# Fitting a nanobody to a helix and its tail on HupR1

A protein helix offers a binder little backbone to hold, because most of its backbone hydrogen bonds are already made internally. This site on the hydrogenase transcriptional regulatory protein HupR1, from Gimesia chilikensis, combines a helix bearing both greasy and polar side chains with nearby loops and the ends of the chain. A nanobody has to cover the nonpolar parts without stranding polar groups away from water.

The target sequence is: MNWLILLVDDDPLILKSIRGALRPLEQTGTQIWSCHSAKEAIQILEESPIDLIISDENMGEMKGTELLSWVSGHSPETRRIILTGDHSLSPLIDSHSPAGVDAYLTKPFKNQDVLSIVVWLMTN

The starting nanobody is: QLQLVESGGGLVQAGGSMRLSCAASRNIIDYAMGWHRQAPGKQRELVAKIYGGFIRYADSVKGRFTISRDNTKNTVYLQMNSLKVEDTAVYYCAALPAYTLQRYWGQGTQVTVSS

Backbone model:
Amino acid sequence: MNWLILLVDDDPLILKSIRGALRPLEQTGTQIWSCHSAKEAIQILEESPIDLIISDENMGEMKGTELLSWVSGHSPETRRIILTGDHSLSPLIDSHSPAGVDAYLTKPFKNQDVLSIVVWLMTN
Amino acid sequence: QLQLVESGGGLVQAGGSMRLSCAASRNIIDYAMGWHRQAPGKQRELVAKIYGGFIRYADSVKGRFTISRDNTKNTVYLQMNSLKVEDTAVYYCAALPAYTLQRYWGQGTQVTVSS
């Protein structure tokens, strides 16, 4: 597996937790990059082809859904996941949200759930 | 080992409907489940997949096909409406366990759509 995954969260503990959950993918050839803001994420996406972006919803200046809306226009092939604290969310994969979000991860999360949703989304 | 058994295939006229079932030999709540199909001379292609509350469809079947699951029966369904001749294929149930890329496959069920 040769995916390039970008993690976007201003909380370094969350970044460490998600990277830990995705460690099995790194061991098989996937690269995981991380950054702390939507601005950094945009710079990375302008320079590198990203296969999957996982963004926190609340990042100060720009919401994760706003970032992923930009991603859907810039790089529509990039899969898009929002990390959220809202446990009442139903995934809207088939009903195309305005942001073009492919899936949600709810906090708190288990490593198994993170890995499973990523593998599900990225494989046919 | 996980076993998957498809049922519900057969002959149907274009415009008709058909429901496929896939019975799993164990609890599938934590599995990614899906339907694939293979027409003569073509590669096997994704039709629909489901994991938890997340569902994806191939563009060619959106609005006509519905995937669902009943975890109490360890069963996955594919409701196929407005069938077209081009939907003719062998339909396979697939399961993907966590932490692997190796899918489990059912034996397949033939769906034939006549005009």

All structures and changes in binding here are computed predictions, not measurements. Residues are numbered sequentially along each chain, not by an antibody scheme. Each round mutates the current lead, the best design so far.

## 1. What does A32I do in CDR1?

The binder's Ala32 rests its methyl group against the target's Trp120. With isoleucine there, the design ranks far better and becomes the current lead.

Ile32 reaches the target's Val119 as well as Trp120, so it probably fills nonpolar space that alanine leaves empty. Contacts also shift elsewhere, including a new hydrogen bond from the binder's Tyr51 to the target's Asp113.

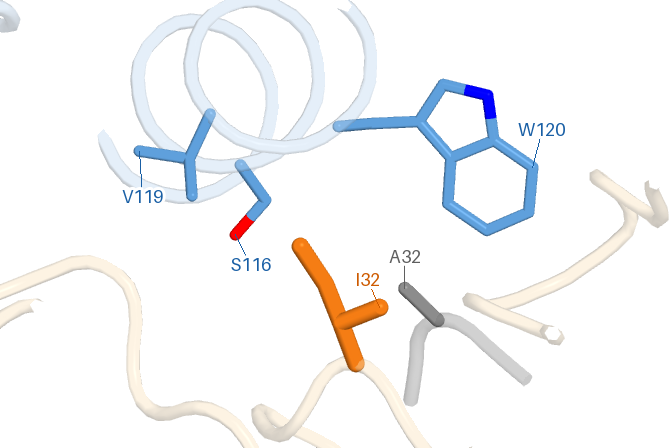
A32I, with the old side chain in gray, the new one in orange, and target residues Ser116, Val119 and Trp120 in blue. Throughout, dashed lines are the polar contacts of just the one model drawn; only those that persist from model to model count as bonds in the text.

## 2. How does Y51Q fare in CDR2?

The lead's Tyr51 hydrogen-bonds to the target's Asp113 and Ser116 and lies against Ser116 and Trp120. Glutamine ranks about the same, so tyrosine stays.

Gln51 keeps only the Trp120 contact. The hydrogen bonds may be worth little more than those the same groups can make with water.

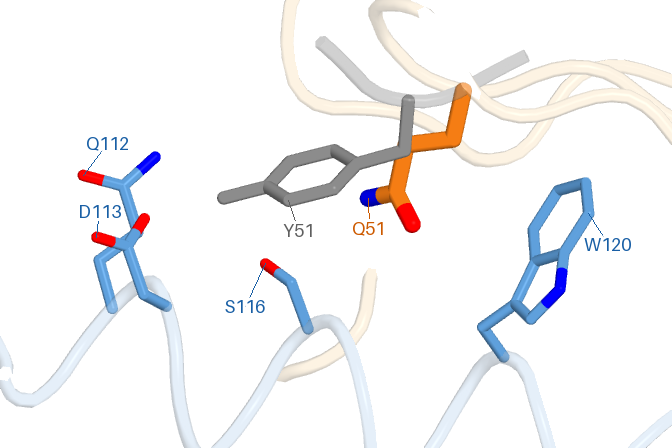
Y51Q beside the target's Gln112, Asp113, Ser116 and Trp120.

## 3. What happens with R103L?

In CDR3, Arg103 donates a hydrogen bond to the backbone of Asn124, the target's last residue. Leucine is predicted to weaken binding and is dropped.

Leu103 makes no lasting contact with the target. Its side chain has no hydrogen-bond donor, which likely explains the loss.

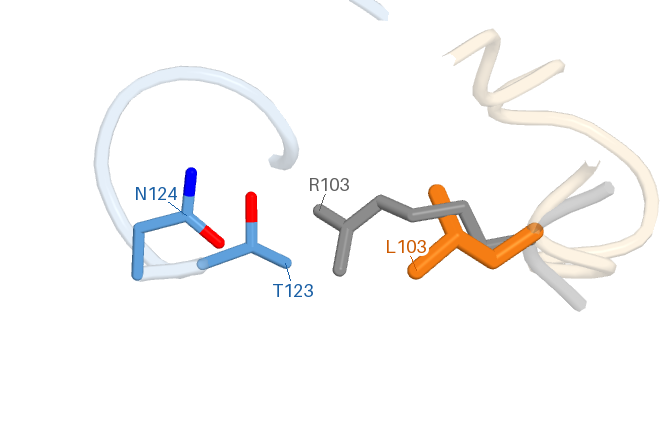
R103L near the target's Thr123 and Asn124.

## 4. Does R56F change anything?

Arg56, in CDR2, leans on the target's Trp120 in the current lead. Phenylalanine leaves predicted binding essentially unchanged and is not kept.

Phe56 touches the same tryptophan, suggesting that a ring serves about as well here as arginine's long side chain.

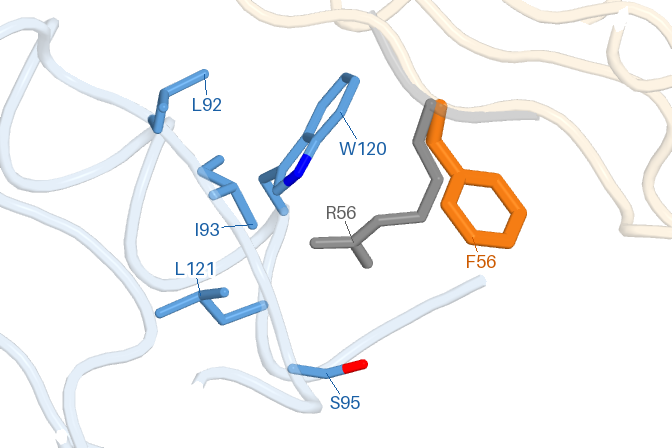
R56F among the target's Leu92, Ile93, Trp120 and Leu121.

## 5. What does K49D + Y51N + R56K do?

All three CDR2 residues touch the target's Trp120. Lys49 also hydrogen-bonds to the backbone of Trp120 and Thr123, and Tyr51 to Asp113 and Ser116. The result is a large predicted loss, and the lead stands.

The variant cannot be placed reliably on the target. Aspartate would be a poor partner for backbone carbonyls, but this round cannot separate the three mutations.

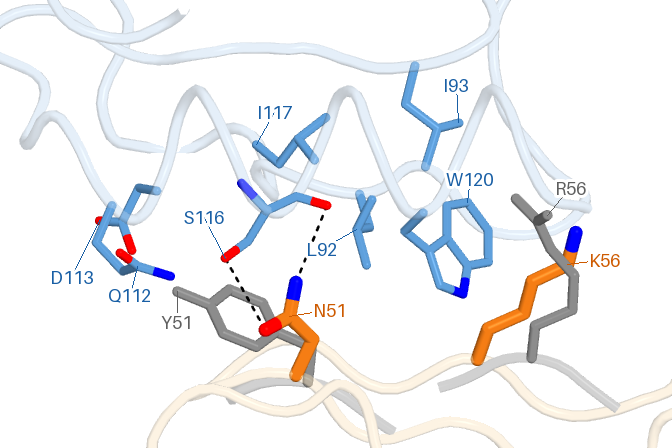
Y51N + R56K, with target residues including Asp113, Ser116 and Trp120.

## 6. How does L101I compare?

Leu101 in CDR3 sits among the target's Met1, Leu25 and Val119. Its isomer ranks worse, so leucine remains.

Ile101 keeps Met1 and Leu25 but trades Val119 for Thr28, and a few contacts elsewhere disappear. Branching closer to the backbone may fit this patch less well, even with the same atoms.

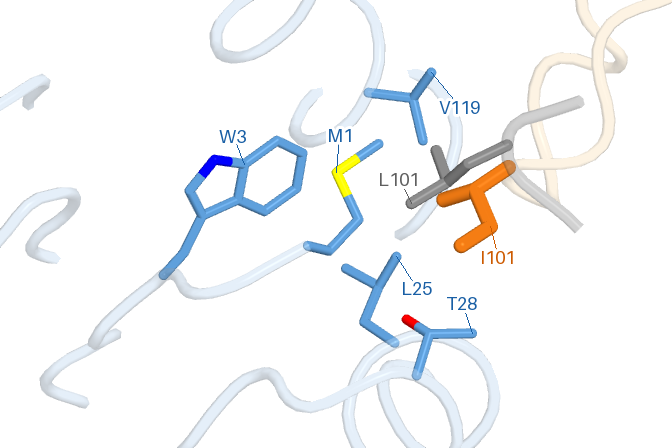
L101I with the target's Met1, Trp3, Leu25, Thr28 and Val119.

## 7. What comes of D30L?

Asp30 in CDR1 lies against the target's Gln112. The mutation brings neither a predicted gain nor a loss, and the lead is unchanged.

Leu30 meets the same glutamine, so this contact seems indifferent to charge.

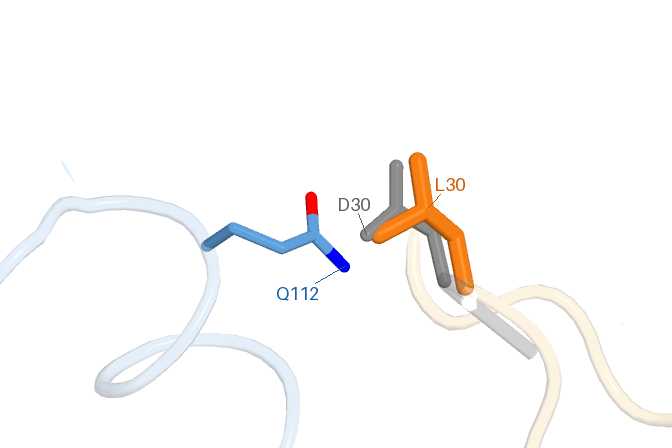
D30L next to the target's Gln112.

## 8. What is the effect of K49W?

The binder's Lys49 runs along the target's Trp120 and hydrogen-bonds to the backbone of Trp120 and Thr123. The tryptophan variant is predicted to bind far worse and is discarded.

No dependable model of the complex emerges. Lysine's ammonium group probably satisfies carbonyls left exposed where the helix ends, a job that a bulky indole is poorly shaped for.

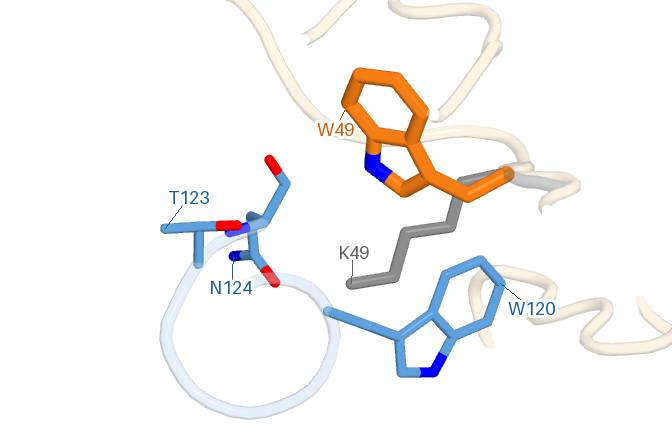
K49W laid onto the lead's pose, with the target's Trp120, Thr123 and Asn124.

## 9. And what about K49M?

Methionine is unbranched and flexible, like the lysine that reaches the target's Trp120 and Thr123. It ranks far worse, and Lys49 stays.

Again the binding geometry is uncertain. Since methionine is close to lysine in size, the missing charge and hydrogen bonds are a likelier cause than crowding.

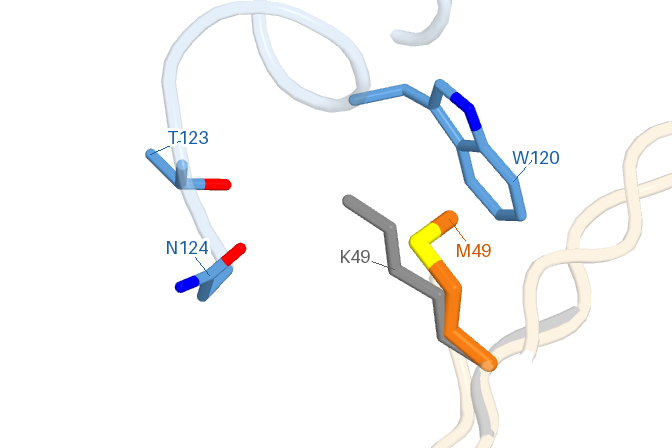
K49M overlaid on the lead's pose beside the target's Trp120, Thr123 and Asn124.

## 10. Where does K49Y rank?

Tyrosine puts a ring and a hydroxyl where Lys49 bonds to the target's backbone. It is predicted to weaken binding greatly and is set aside.

There is no trustworthy pose to inspect. One neutral hydroxyl on a rigid ring presumably cannot replace a flexible, charged donor serving two carbonyls.

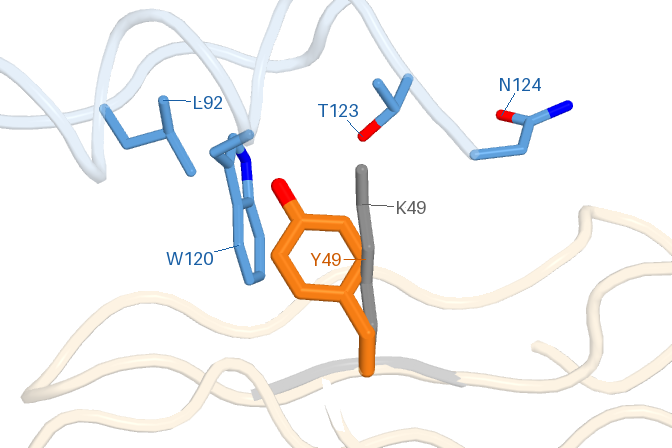
K49Y placed on the lead's pose, with the target's Leu92, Trp120, Thr123 and Asn124.

## 11. How does F54L + R56D + R103E fare?

The binder's Phe54 touches the target's Pro91, Leu92, Ile117 and Trp120, while Arg56 meets Trp120 and Arg103 bonds to the Asn124 backbone. The combination is a predicted loss and is not carried forward.

Leu54 retains Leu92 and Trp120, Asp56 still meets Trp120, and Glu103 has no stable partner. Losing the Asn124 bond echoes round 3 and may contribute, though no mutation is isolated here.

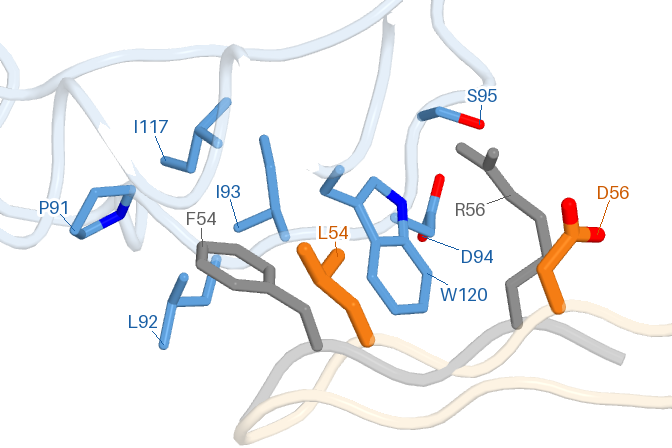
F54L + R56D, with the target's Pro91 to Ser95, Ile117 and Trp120.

## 12. Does Y99F make a difference?

Tyr99 in CDR3 only grazes the target's Pro24 and Leu115. Removing its hydroxyl leaves the ranking about level, so the lead keeps tyrosine.

Phe99 settles against Pro24, and the binder's Arg56 gains a salt bridge to the target's Asp94. Neither change yields a clear net benefit, and the hydroxyl appears dispensable.

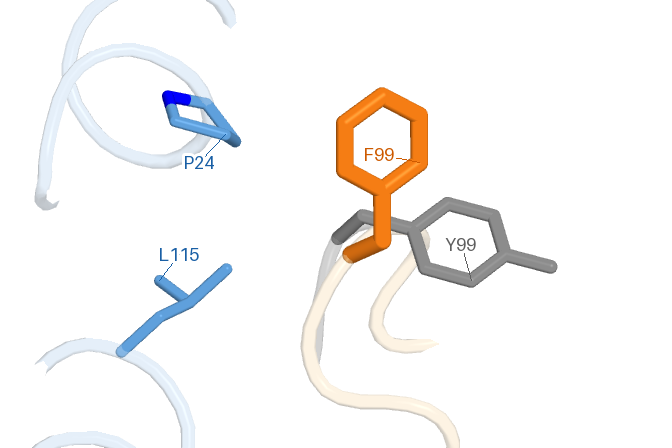
Y99F beside the target's Pro24 and Leu115.

## 13. What does A98I do in CDR3?

The binder's Ala98 contacts Leu115, Ser116 and Val119 on the target helix. Isoleucine is predicted to strengthen binding, and it joins A32I in the current lead.

Ile98 holds a steady contact only with Ser116. The binder's Leu96 now reaches the target's Thr123 and its Asp30 hydrogen-bonds to Gln112, while other contacts vanish, including Tyr51's bond to Asp113. These exchanges do not clearly explain the gain.

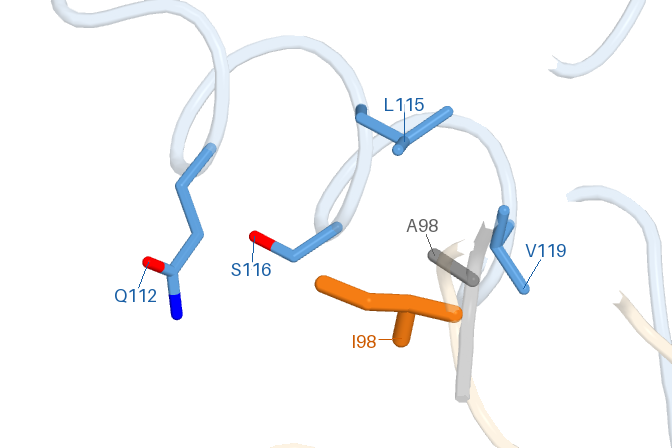
A98I with the target's Gln112, Leu115, Ser116 and Val119.

## 14. What happens with K49V?

In the new lead, Lys49 still lies along the target's Trp120 and bonds to the backbone there and at Thr123. Valine brings a large predicted loss and is rejected.

The variant finds no convincing placement. Like the other replacements at this position, valine lacks a long, positively charged donor, which is probably what the site needs.

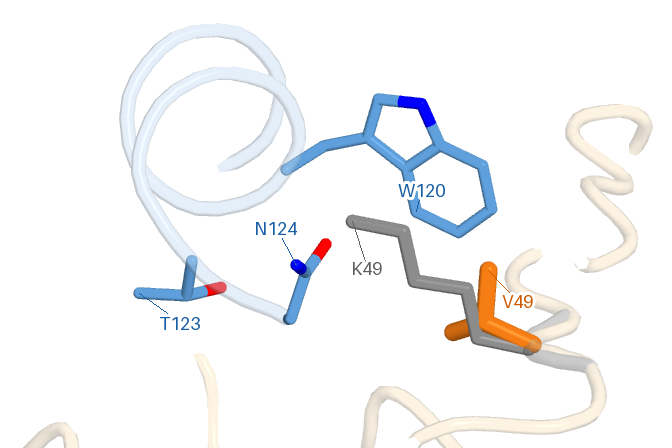
K49V superimposed on the lead's pose near the target's Trp120, Thr123 and Asn124.

## 15. How does F54L + P97N + R103K fare?

The binder's Phe54 now touches the target's Pro91, Leu92 and Trp120, Pro97 has no persistent contact, and Arg103 bonds to the Asn124 backbone. The trio ranks better, and all three mutations enter the lead.

Leu54 rests on Ile93 and Trp120, Asn97 remains without a steady partner, and Lys103 preserves the backbone bond. The binder's Asp30 loses its hydrogen bond to Gln112. Keeping a positive donor at position 103 may help distinguish this result from round 11, but no single mutation can take the credit.

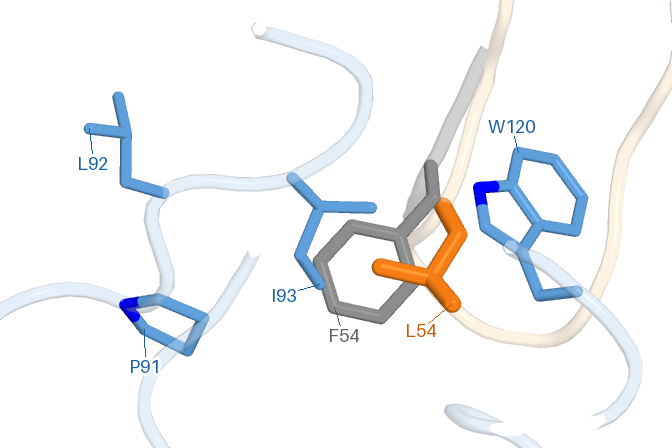
F54L among the target's Pro91, Leu92, Ile93 and Trp120.

## 16. What comes of L96R?

Leu96 in CDR3 sits against the target's Thr123. Arginine is predicted to bind about equally well, so leucine stays.

Arg96 keeps that contact and adds a hydrogen bond to Thr123, while the binder's Leu54 loses touch with Ile93. The new bond may only repay the cost of taking arginine out of water.

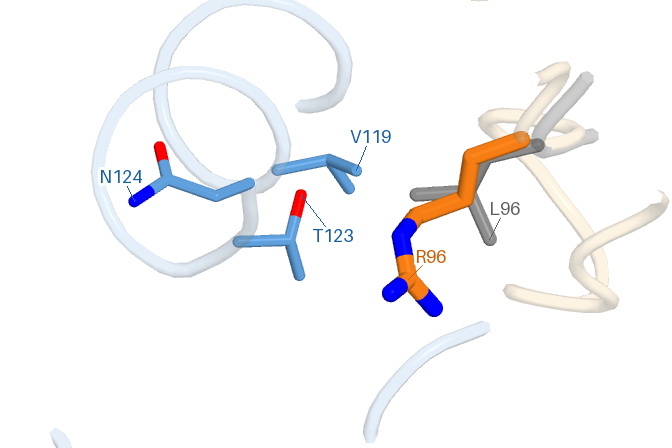
L96R near the target's Val119, Thr123 and Asn124.

## What this target wants from a binder

The best design overall is the lead from round 15, carrying A32I + F54L + P97N + A98I + R103K. It ranks far better than the start, and its interface is predicted with confidence.

Its sequence is: QLQLVESGGGLVQAGGSMRLSCAASRNIIDYIMGWHRQAPGKQRELVAKIYGGLIRYADSVKGRFTISRDNTKNTVYLQMNSLKVEDTAVYYCAALNIYTLQKYWGQGTQVTVSS

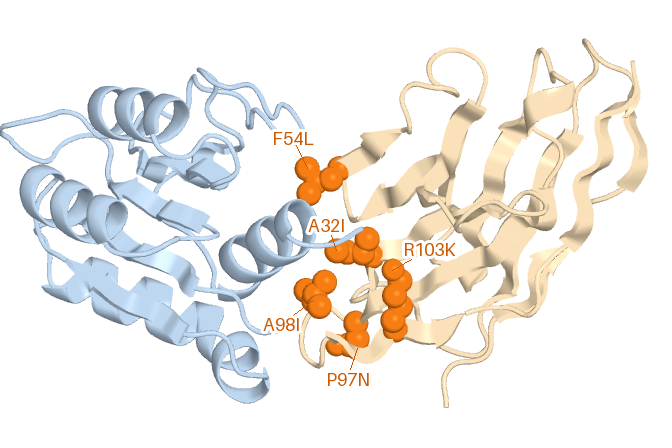
The final complex, with the target in pale blue, the binder in pale orange, and side chains that differ from the start as orange spheres.

The predictions favor positively charged donors facing the backbone at the target's C-terminal end. The binder's Lys49 serves Trp120 and Thr123 and tolerates none of the replacements tried. At binder position 103, either lysine or arginine reaches Asn124.

They also favor well-fitted aliphatic side chains along the helix: Ile32 against the target's Val119 and Trp120, Leu101 among Met1, Leu25 and Val119, and Ile98 over Ser116, although the reason for that last preference is unclear. The binder's Tyr51 and Leu54 complete the cover around Trp120.

Binder positions 30, 51, 56, 96 and 99 each accept the single mutation tried with little predicted change, and an extra hydrogen bond or salt bridge does not guarantee a better rank. The predictions argue against replacing Lys49, putting a nonpolar or probably an acidic residue at 103, and moving the branch point of Leu101.